Engineer: What is the target, and where does the binder sit on it?

Analyst: It is an exo-alpha-sialidase from a Solirubrobacterales bacterium, or possibly one domain of it. The site is mostly beta strands, with some neighboring loop residues.

Engineer: The target sequence is MSSADLGQQVFADARHGFALASVYYGTYPAATADGGRTWQIDGPFLPIPAAAAPPAVRYPGVAGPTTYFASGGQDGITVVDATPDAGRHWWQALLPGGVVYVGAFEGELTAIIASPTGNAPGARVTFWAYRSRTGRRWTYASTVNSPR

The starting design, a 93-residue minibinder, is SKVLELVKEKYEPIKNNPEKLKELAKEVVEEYSKFAEETEGDEDKQVEVYEKIAEVVNFLFIRLILYVLFKEKNKDAPQMANYLYNLKSKIEQ

Backbone model:
Amino acid sequence: MSSADLGQQVFADARHGFALASVYYGTYPAATADGGRTWQIDGPFLPIPAAAAPPAVRYPGVAGPTTYFASGGQDGITVVDATPDAGRHWWQALLPGGVVYVGAFEGELTAIIASPTGNAPGARVTFWAYRSRTGRRWTYASTVNSPR
Amino acid sequence: SKVLELVKEKYEPIKNNPEKLKELAKEVVEEYSKFAEETEGDEDKQVEVYEKIAEVVNFLFIRLILYVLFKEKNKDAPQMANYLYNLKSKIEQ
């Protein structure tokens, strides 16, 4: 497939990369082993409930030589899809809150979630941190509340 | 963007210094405020610059909130992170 069907591309090295392909009414993981000259879908459909729109998995990233992830959110739920083994296994996690950040931080996958407290302007926001080595299991790590 | 890369260069030597991180964030917010005043009434120019500033504000917010969550929760850093979070949301509309 051509790069025209791909969103943002991220690379673990000069040859190996990951991107999200938007095809077939969905979002699929795609990989390259030739520096982005060719891309192949190499994993499952990444389903995220959407009313009338594509899945909200939309932020690809690299967290290690063989660790790729994609994150997004809808309706106050954050989805993180991750593979620690270059696409051989994909894990999906649902975290409660709006996605602020997913990335590698101090050796682990780290997610920052904004807790929904309402949709009015000026509503207080709680930020929650979760960590995971592989994306399979996420553990609570820390919380901070916005000052009023 | 070139502005984001310059900010990243300023960030690296101070990444573990919350007071300097706050000062960098304040500088960015001040720059945004001055630009908003200078381009008042010129929506095309404001749109062009808002996208570049949004990248920087988002980067600094993430780094500041990571510090607060994992390194040290101090009184002023959560307030600045929250301010940057709300500013980012406003810029992105």

How do they meet?

Analyst: The binder's third helix lies across target residues including Y101, F105, I112, F127 and V144, and its fourth helix touches F127 and the loop around S146. All the structures and outcomes here are computed predictions, not measurements.

Engineer: Binder V68, in the third helix, packs against target V144. Would ordering V to D at position 68 give me a better binder?

Analyst: No, a far worse one is predicted, with no reliable bound arrangement. Aspartate probably pays heavily for shedding water beside a valine that cannot pair with its charge. The starting design remains the parent.

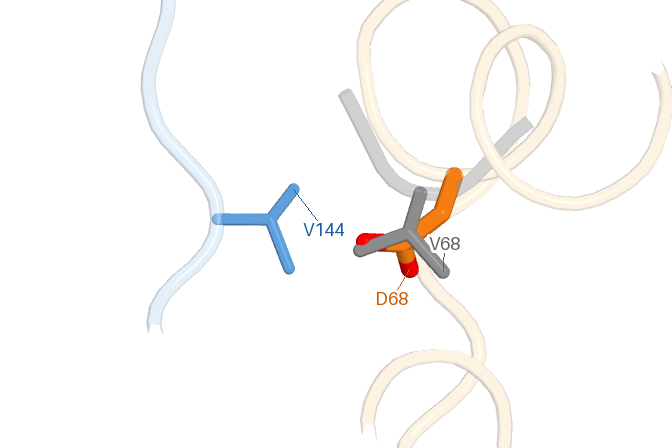
V to D at position 68 beside target V144, with the old side chain gray, the new one orange and the target blue. Each close-up shows one of several predicted models, with close polar atoms joined by dashes; the description keeps to bonds found in a majority of the models.

Engineer: Take L to M at position 66, F to L at 70 and Y to P at 85. Binder L66 touches target Y101, F105 and I112, F70 meets F105, T110, A129, R131 and A141, and Y85 rests on F127. Is the association less stable?

Analyst: Yes, much less stable in the prediction, and the binder has no convincing placement. Proline may disrupt the fourth helix, and leucine covers less surface than phenylalanine, but their effects cannot be separated from the methionine's.

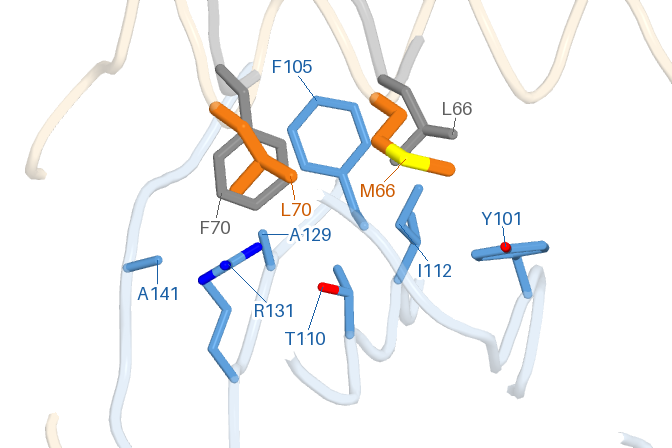
F to L at 70 and L to M at 66, with target Y101, F105, I112 and R131.

Engineer: Is Y to L at position 85 alone, where the binder's ring lies on target F127, tolerated without loss of affinity?

Analyst: No, predicted affinity drops. Leucine keeps no consistent contact with the target, although binder I65 now reaches target I112. The longer, flat tyrosine seems to span a gap that leucine cannot.

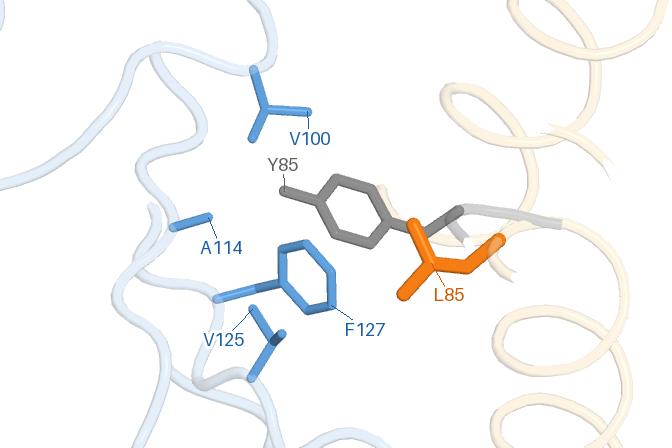
Y to L at 85, with target V100, V125 and F127.

Engineer: Consider I to Y at position 65, F to I at 70 and K to L at 71. Binder I65 touches target F127, F70 covers the patch by F105, and K71 forms a salt bridge with E106. Should I order it?

Analyst: No, it is expected to bind far worse, and its position on the target is uncertain. Leucine cannot form the salt bridge, tyrosine may crowd position 65, and isoleucine may underfill the space at 70. Any of these could contribute.

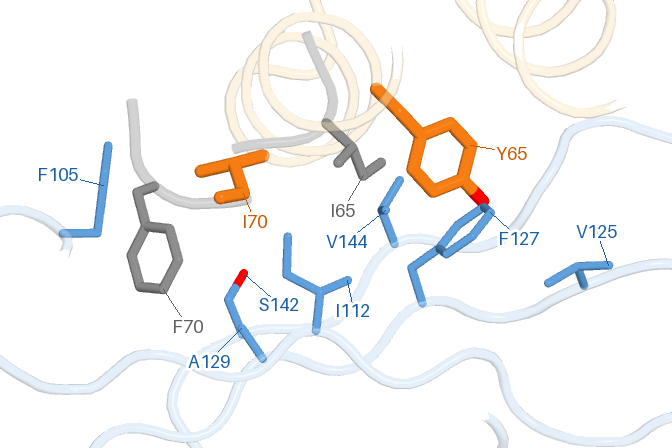
I to Y at 65 and F to I at 70, overlaid on the parent's pose, with target F105, I112 and F127.

Engineer: Now F to Y at position 61, I to V at 62 and L to I at 66. Binder F61 contacts target V100 and F127, I62 contacts Y101, and L66 contacts Y101, F105 and I112. Does this destabilize the complex?

Analyst: Yes, the modelled association is far less stable. Yet each new residue keeps its predecessor's partners. Binder I65 gains target I112, while binder K73 loses its hydrogen bond to target S142. That hardly explains so large a drop. Valine and isoleucine branch near the backbone, so the trimming and reshaping may loosen the fit.

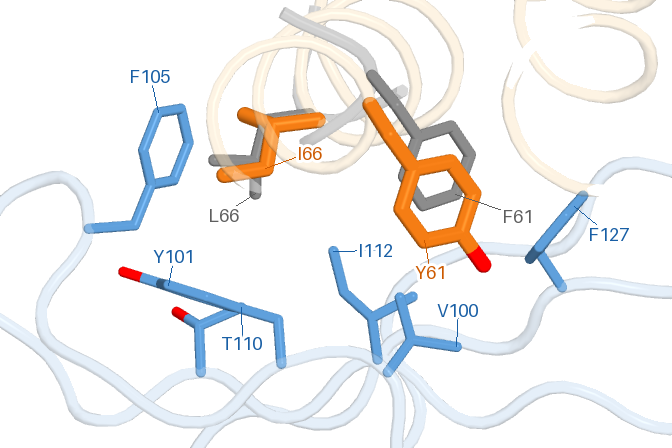
L to I at 66 and F to Y at 61, with target V100, Y101, I112 and F127.

Engineer: What about F to K at position 61, K to R at 71 and N to D at 82? The old residues meet target V100 and F127, E106, and S146, respectively. Is affinity preserved?

Analyst: No, the computed loss is large, and no dependable complex emerges. Arginine could in principle still pair with E106. I suspect the lysine more, since it brings a charge to a nonpolar patch, but this candidate does not isolate it.

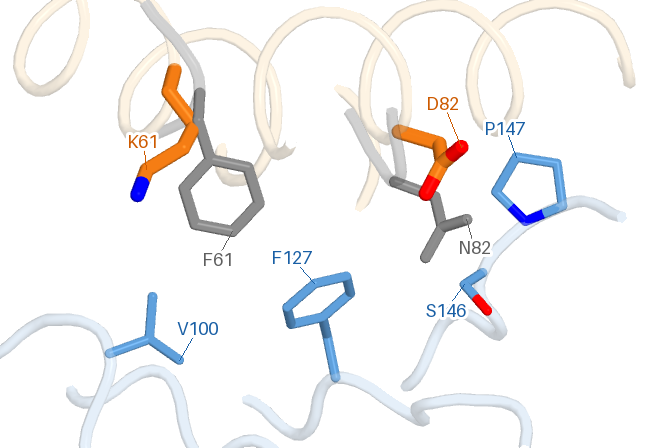
N to D at 82 and F to K at 61, with target V100, F127, S146 and P147.

Engineer: Another candidate has F to E at position 61, L to M at 66 and F to L at 70. The parent's residues there cover the target from V100 and F127 across to F105. Is it a better binder?

Analyst: No, it is predicted to be far worse, with no clear docking position. Glutamate seems ill suited to V100 and F127. However, the same replacements at 66 and 70 appeared in an earlier poor candidate, so that pair could also be responsible.

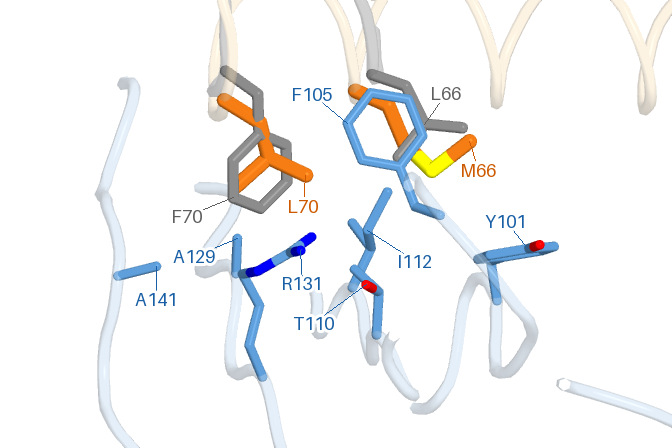
F to L at 70 and L to M at 66, with target Y101, F105, T110 and A129.

Engineer: Next is I to F at position 65, L to W at 66 and L to T at 69. Binder I65 touches target F127, and L66 sits by Y101 and F105. L69 packs against I112, A129 and S142 through V144, and makes a backbone hydrogen bond to S142. Is the complex less stable?

Analyst: Yes, far less by prediction, and the binding geometry is unresolved. The larger rings may hold the helix off the strands, while threonine may leave a hollow. Adding hydrophobic bulk does not guarantee a fit.

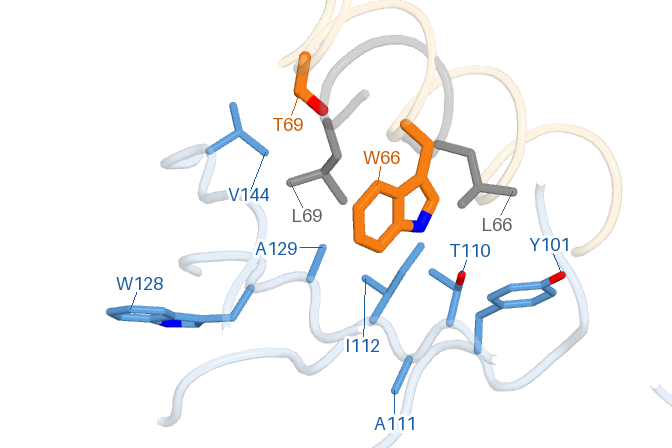
L to W at 66 and L to T at 69, overlaid on the parent's pose, with target Y101, I112, A129 and V144.

Engineer: Are R to Q at position 63, L to F at 69 and Y to N at 85 tolerated? Binder R63 only grazes target Y101, L69 nestles among I112, A129 and V144, and Y85 leans on F127.

Analyst: No, expected affinity falls sharply, and the binder cannot be placed with confidence. Phenylalanine may be too large at 69. Asparagine also removes the ring at 85, which looked useful when that position changed alone.

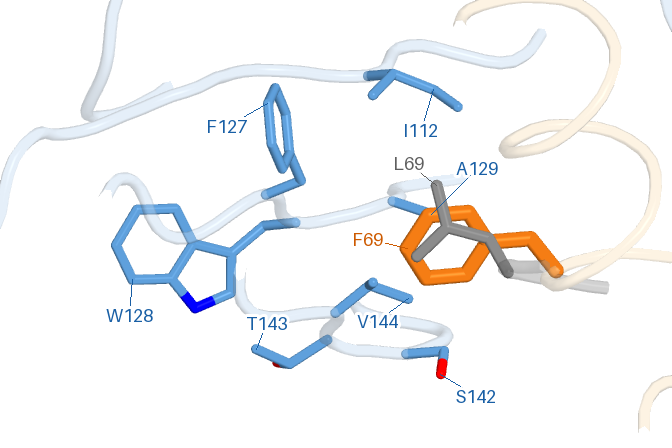
L to F at 69, with target I112, F127, A129 and V144.

Engineer: Would you order F to V at position 61, L to T at 66 and N to Y at 82? Binder F61 and L66 cover target V100, F127, Y101 and their neighbors, while N82 touches S146.

Analyst: No, the prediction is a much poorer binder without a trustworthy pose. Valine and threonine both offer less nonpolar surface and suit helices less well, which may matter. The tyrosine's own effect is unknown.

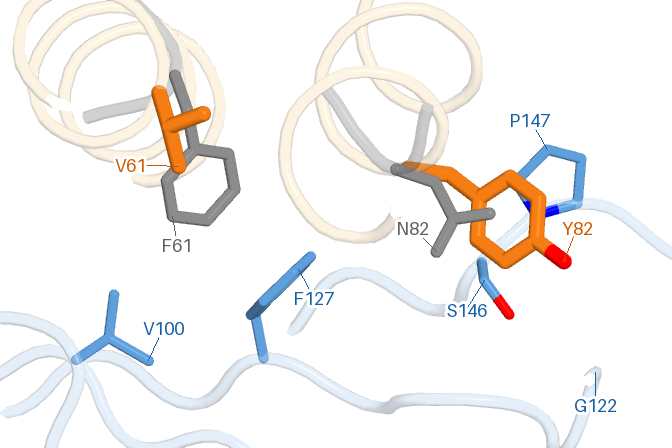
N to Y at 82 and F to V at 61, with target V100, F127, S146 and P147.

Engineer: Does F to E at position 70 alone weaken the association? That binder ring touches target F105, T110, A129, R131 and A141.

Analyst: Yes, the computed association is much weaker, with no well-defined bound state. R131 might look like a partner for glutamate, but the patch is largely nonpolar and target E106 is nearby. Broad hydrophobic coverage is probably what this position needs.

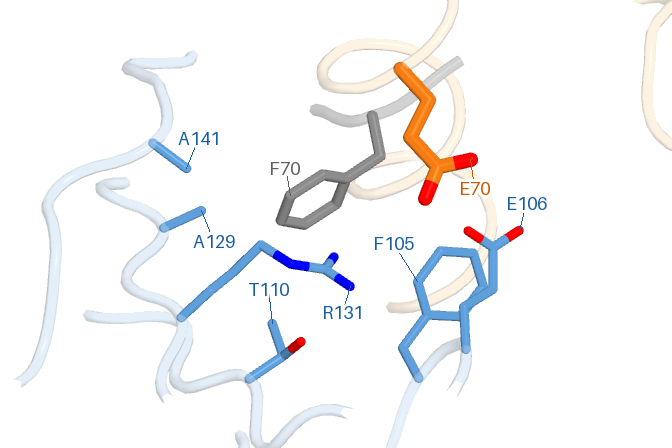
F to E at 70, with target F105, E106, A129 and R131.

Engineer: Try I to T at position 62, L to Q at 66 and Q to E at 79. Binder I62 and L66 share target Y101, and Q79 just brushes P147. Does affinity hold?

Analyst: No, a large loss is predicted, and the placement is unreliable. Threonine and glutamine make a nonpolar face of the helix more polar, a plausible cause, though the glutamate cannot be excluded.

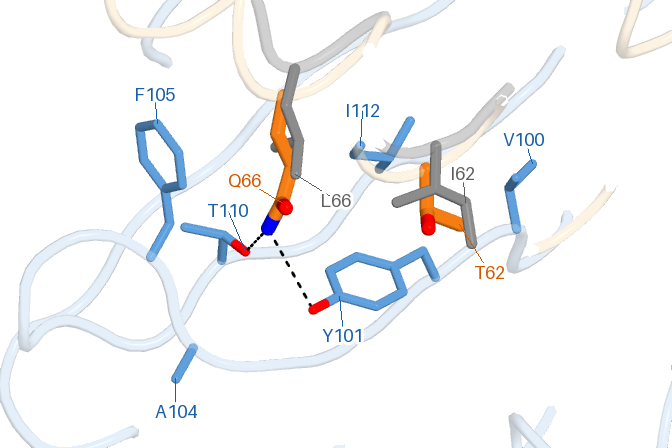
L to Q at 66 and I to T at 62, with target V100, Y101, F105 and I112.

Engineer: How about E to K at position 40, I to L at 65 and D to E at 76? Binder I65 touches target F127, while loop residue E40 and helical D76 have no stable target contact. Would that give me a better binder?

Analyst: Yes, a better one is predicted, and it becomes the parent with all three replacements. L65 packs against both I112 and F127, while K40 and E76 still make no lasting contact. Leucine may fit more snugly and favors helices. Still, I65 also reached I112 in poorer candidates, so that contact is not a full explanation, and the other replacements may help indirectly.

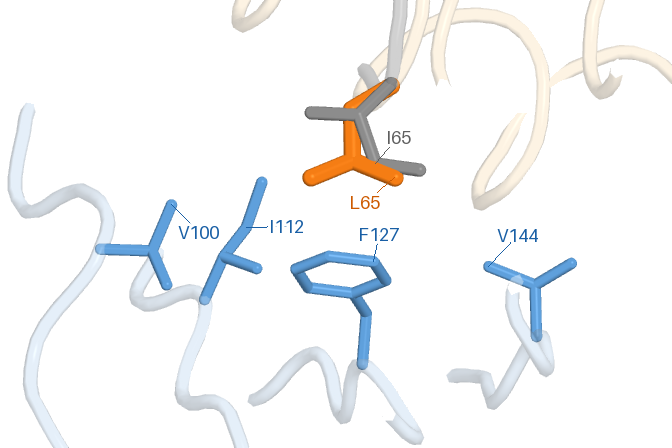
I to L at 65, with target V100, I112, F127 and V144.

Engineer: In this parent, binder P78 in the fourth helix packs against target P147. Does P to L at position 78 make the association less stable?

Analyst: No, the modelled association becomes more stable, so this candidate is the new parent. Leucine keeps P147 and also reaches V144. Binder K73 and N82 lose hydrogen bonds to the backbone of target T143 and P147, respectively. The added packing, and perhaps a steadier helix without proline, apparently outweigh those losses.

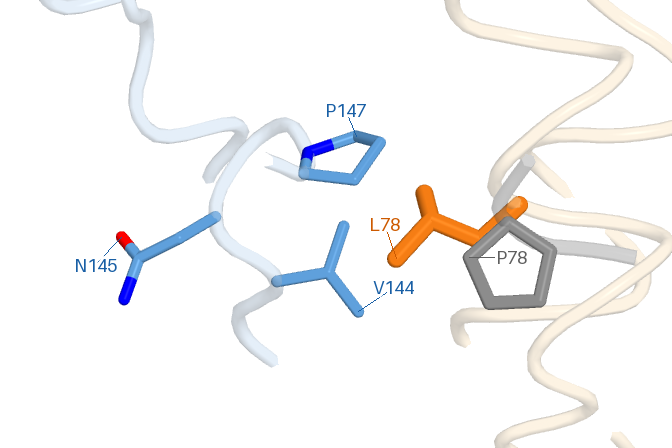
P to L at 78, with target V144, N145 and P147.

Engineer: Is L to K at position 69 tolerated? The binder's leucine lies against target I112, A129 and S142 through V144.

Analyst: No, predicted affinity is far lower, so the parent stays. Lysine packs against F127 and A129 and hydrogen-bonds to the F127 backbone, but gives up leucine's other contacts. Binder K73 also loses its hydrogen bond to target S142. The new bond probably cannot repay the lost packing and a partly buried charge.

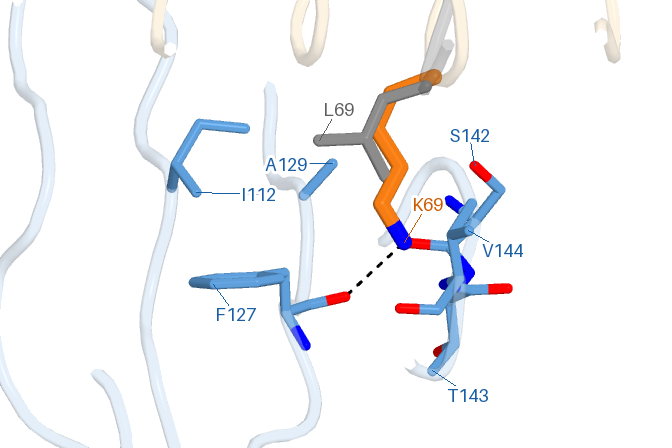
L to K at 69, with target I112, F127, A129 and S142.

Engineer: Which design comes out best overall?

Analyst: The one carrying E to K at 40, I to L at 65, D to E at 76 and P to L at 78. It is predicted to bind far better than the start, with a confidently modelled interface.

Its sequence is SKVLELVKEKYEPIKNNPEKLKELAKEVVEEYSKFAEETKGDEDKQVEVYEKIAEVVNFLFIRLLLYVLFKEKNKEALQMANYLYNLKSKIEQ

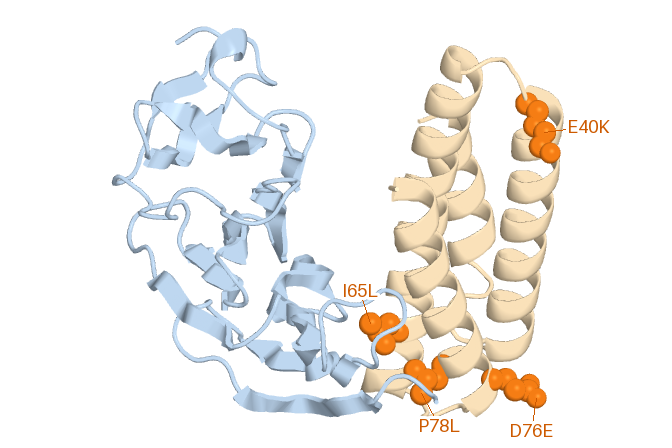
The final complex, with the target pale blue, the binder pale orange and the side chains that differ from the start as orange spheres.

Engineer: So what does this target want from a binder?

Analyst: The predictions favor a closely fitted hydrophobic helix face. Single replacements support binder V68 against target V144, L69 against I112 and A129, F70 against F105 and its neighbors, Y85 against F127, and L78 against V144 and P147. Nonpolar F61, I62, L65 and L66 complete the face, though they changed only in combinations. At the edge, binder K71 pairs with target E106 and K73 hydrogen-bonds to S142.

The predictions argue against the charges tried at 68, 69 and 70, even with a polar partner nearby, and against trading the ring at 85 for leucine. They also disfavor reshaping several core side chains at once, even when the replacements look conservative.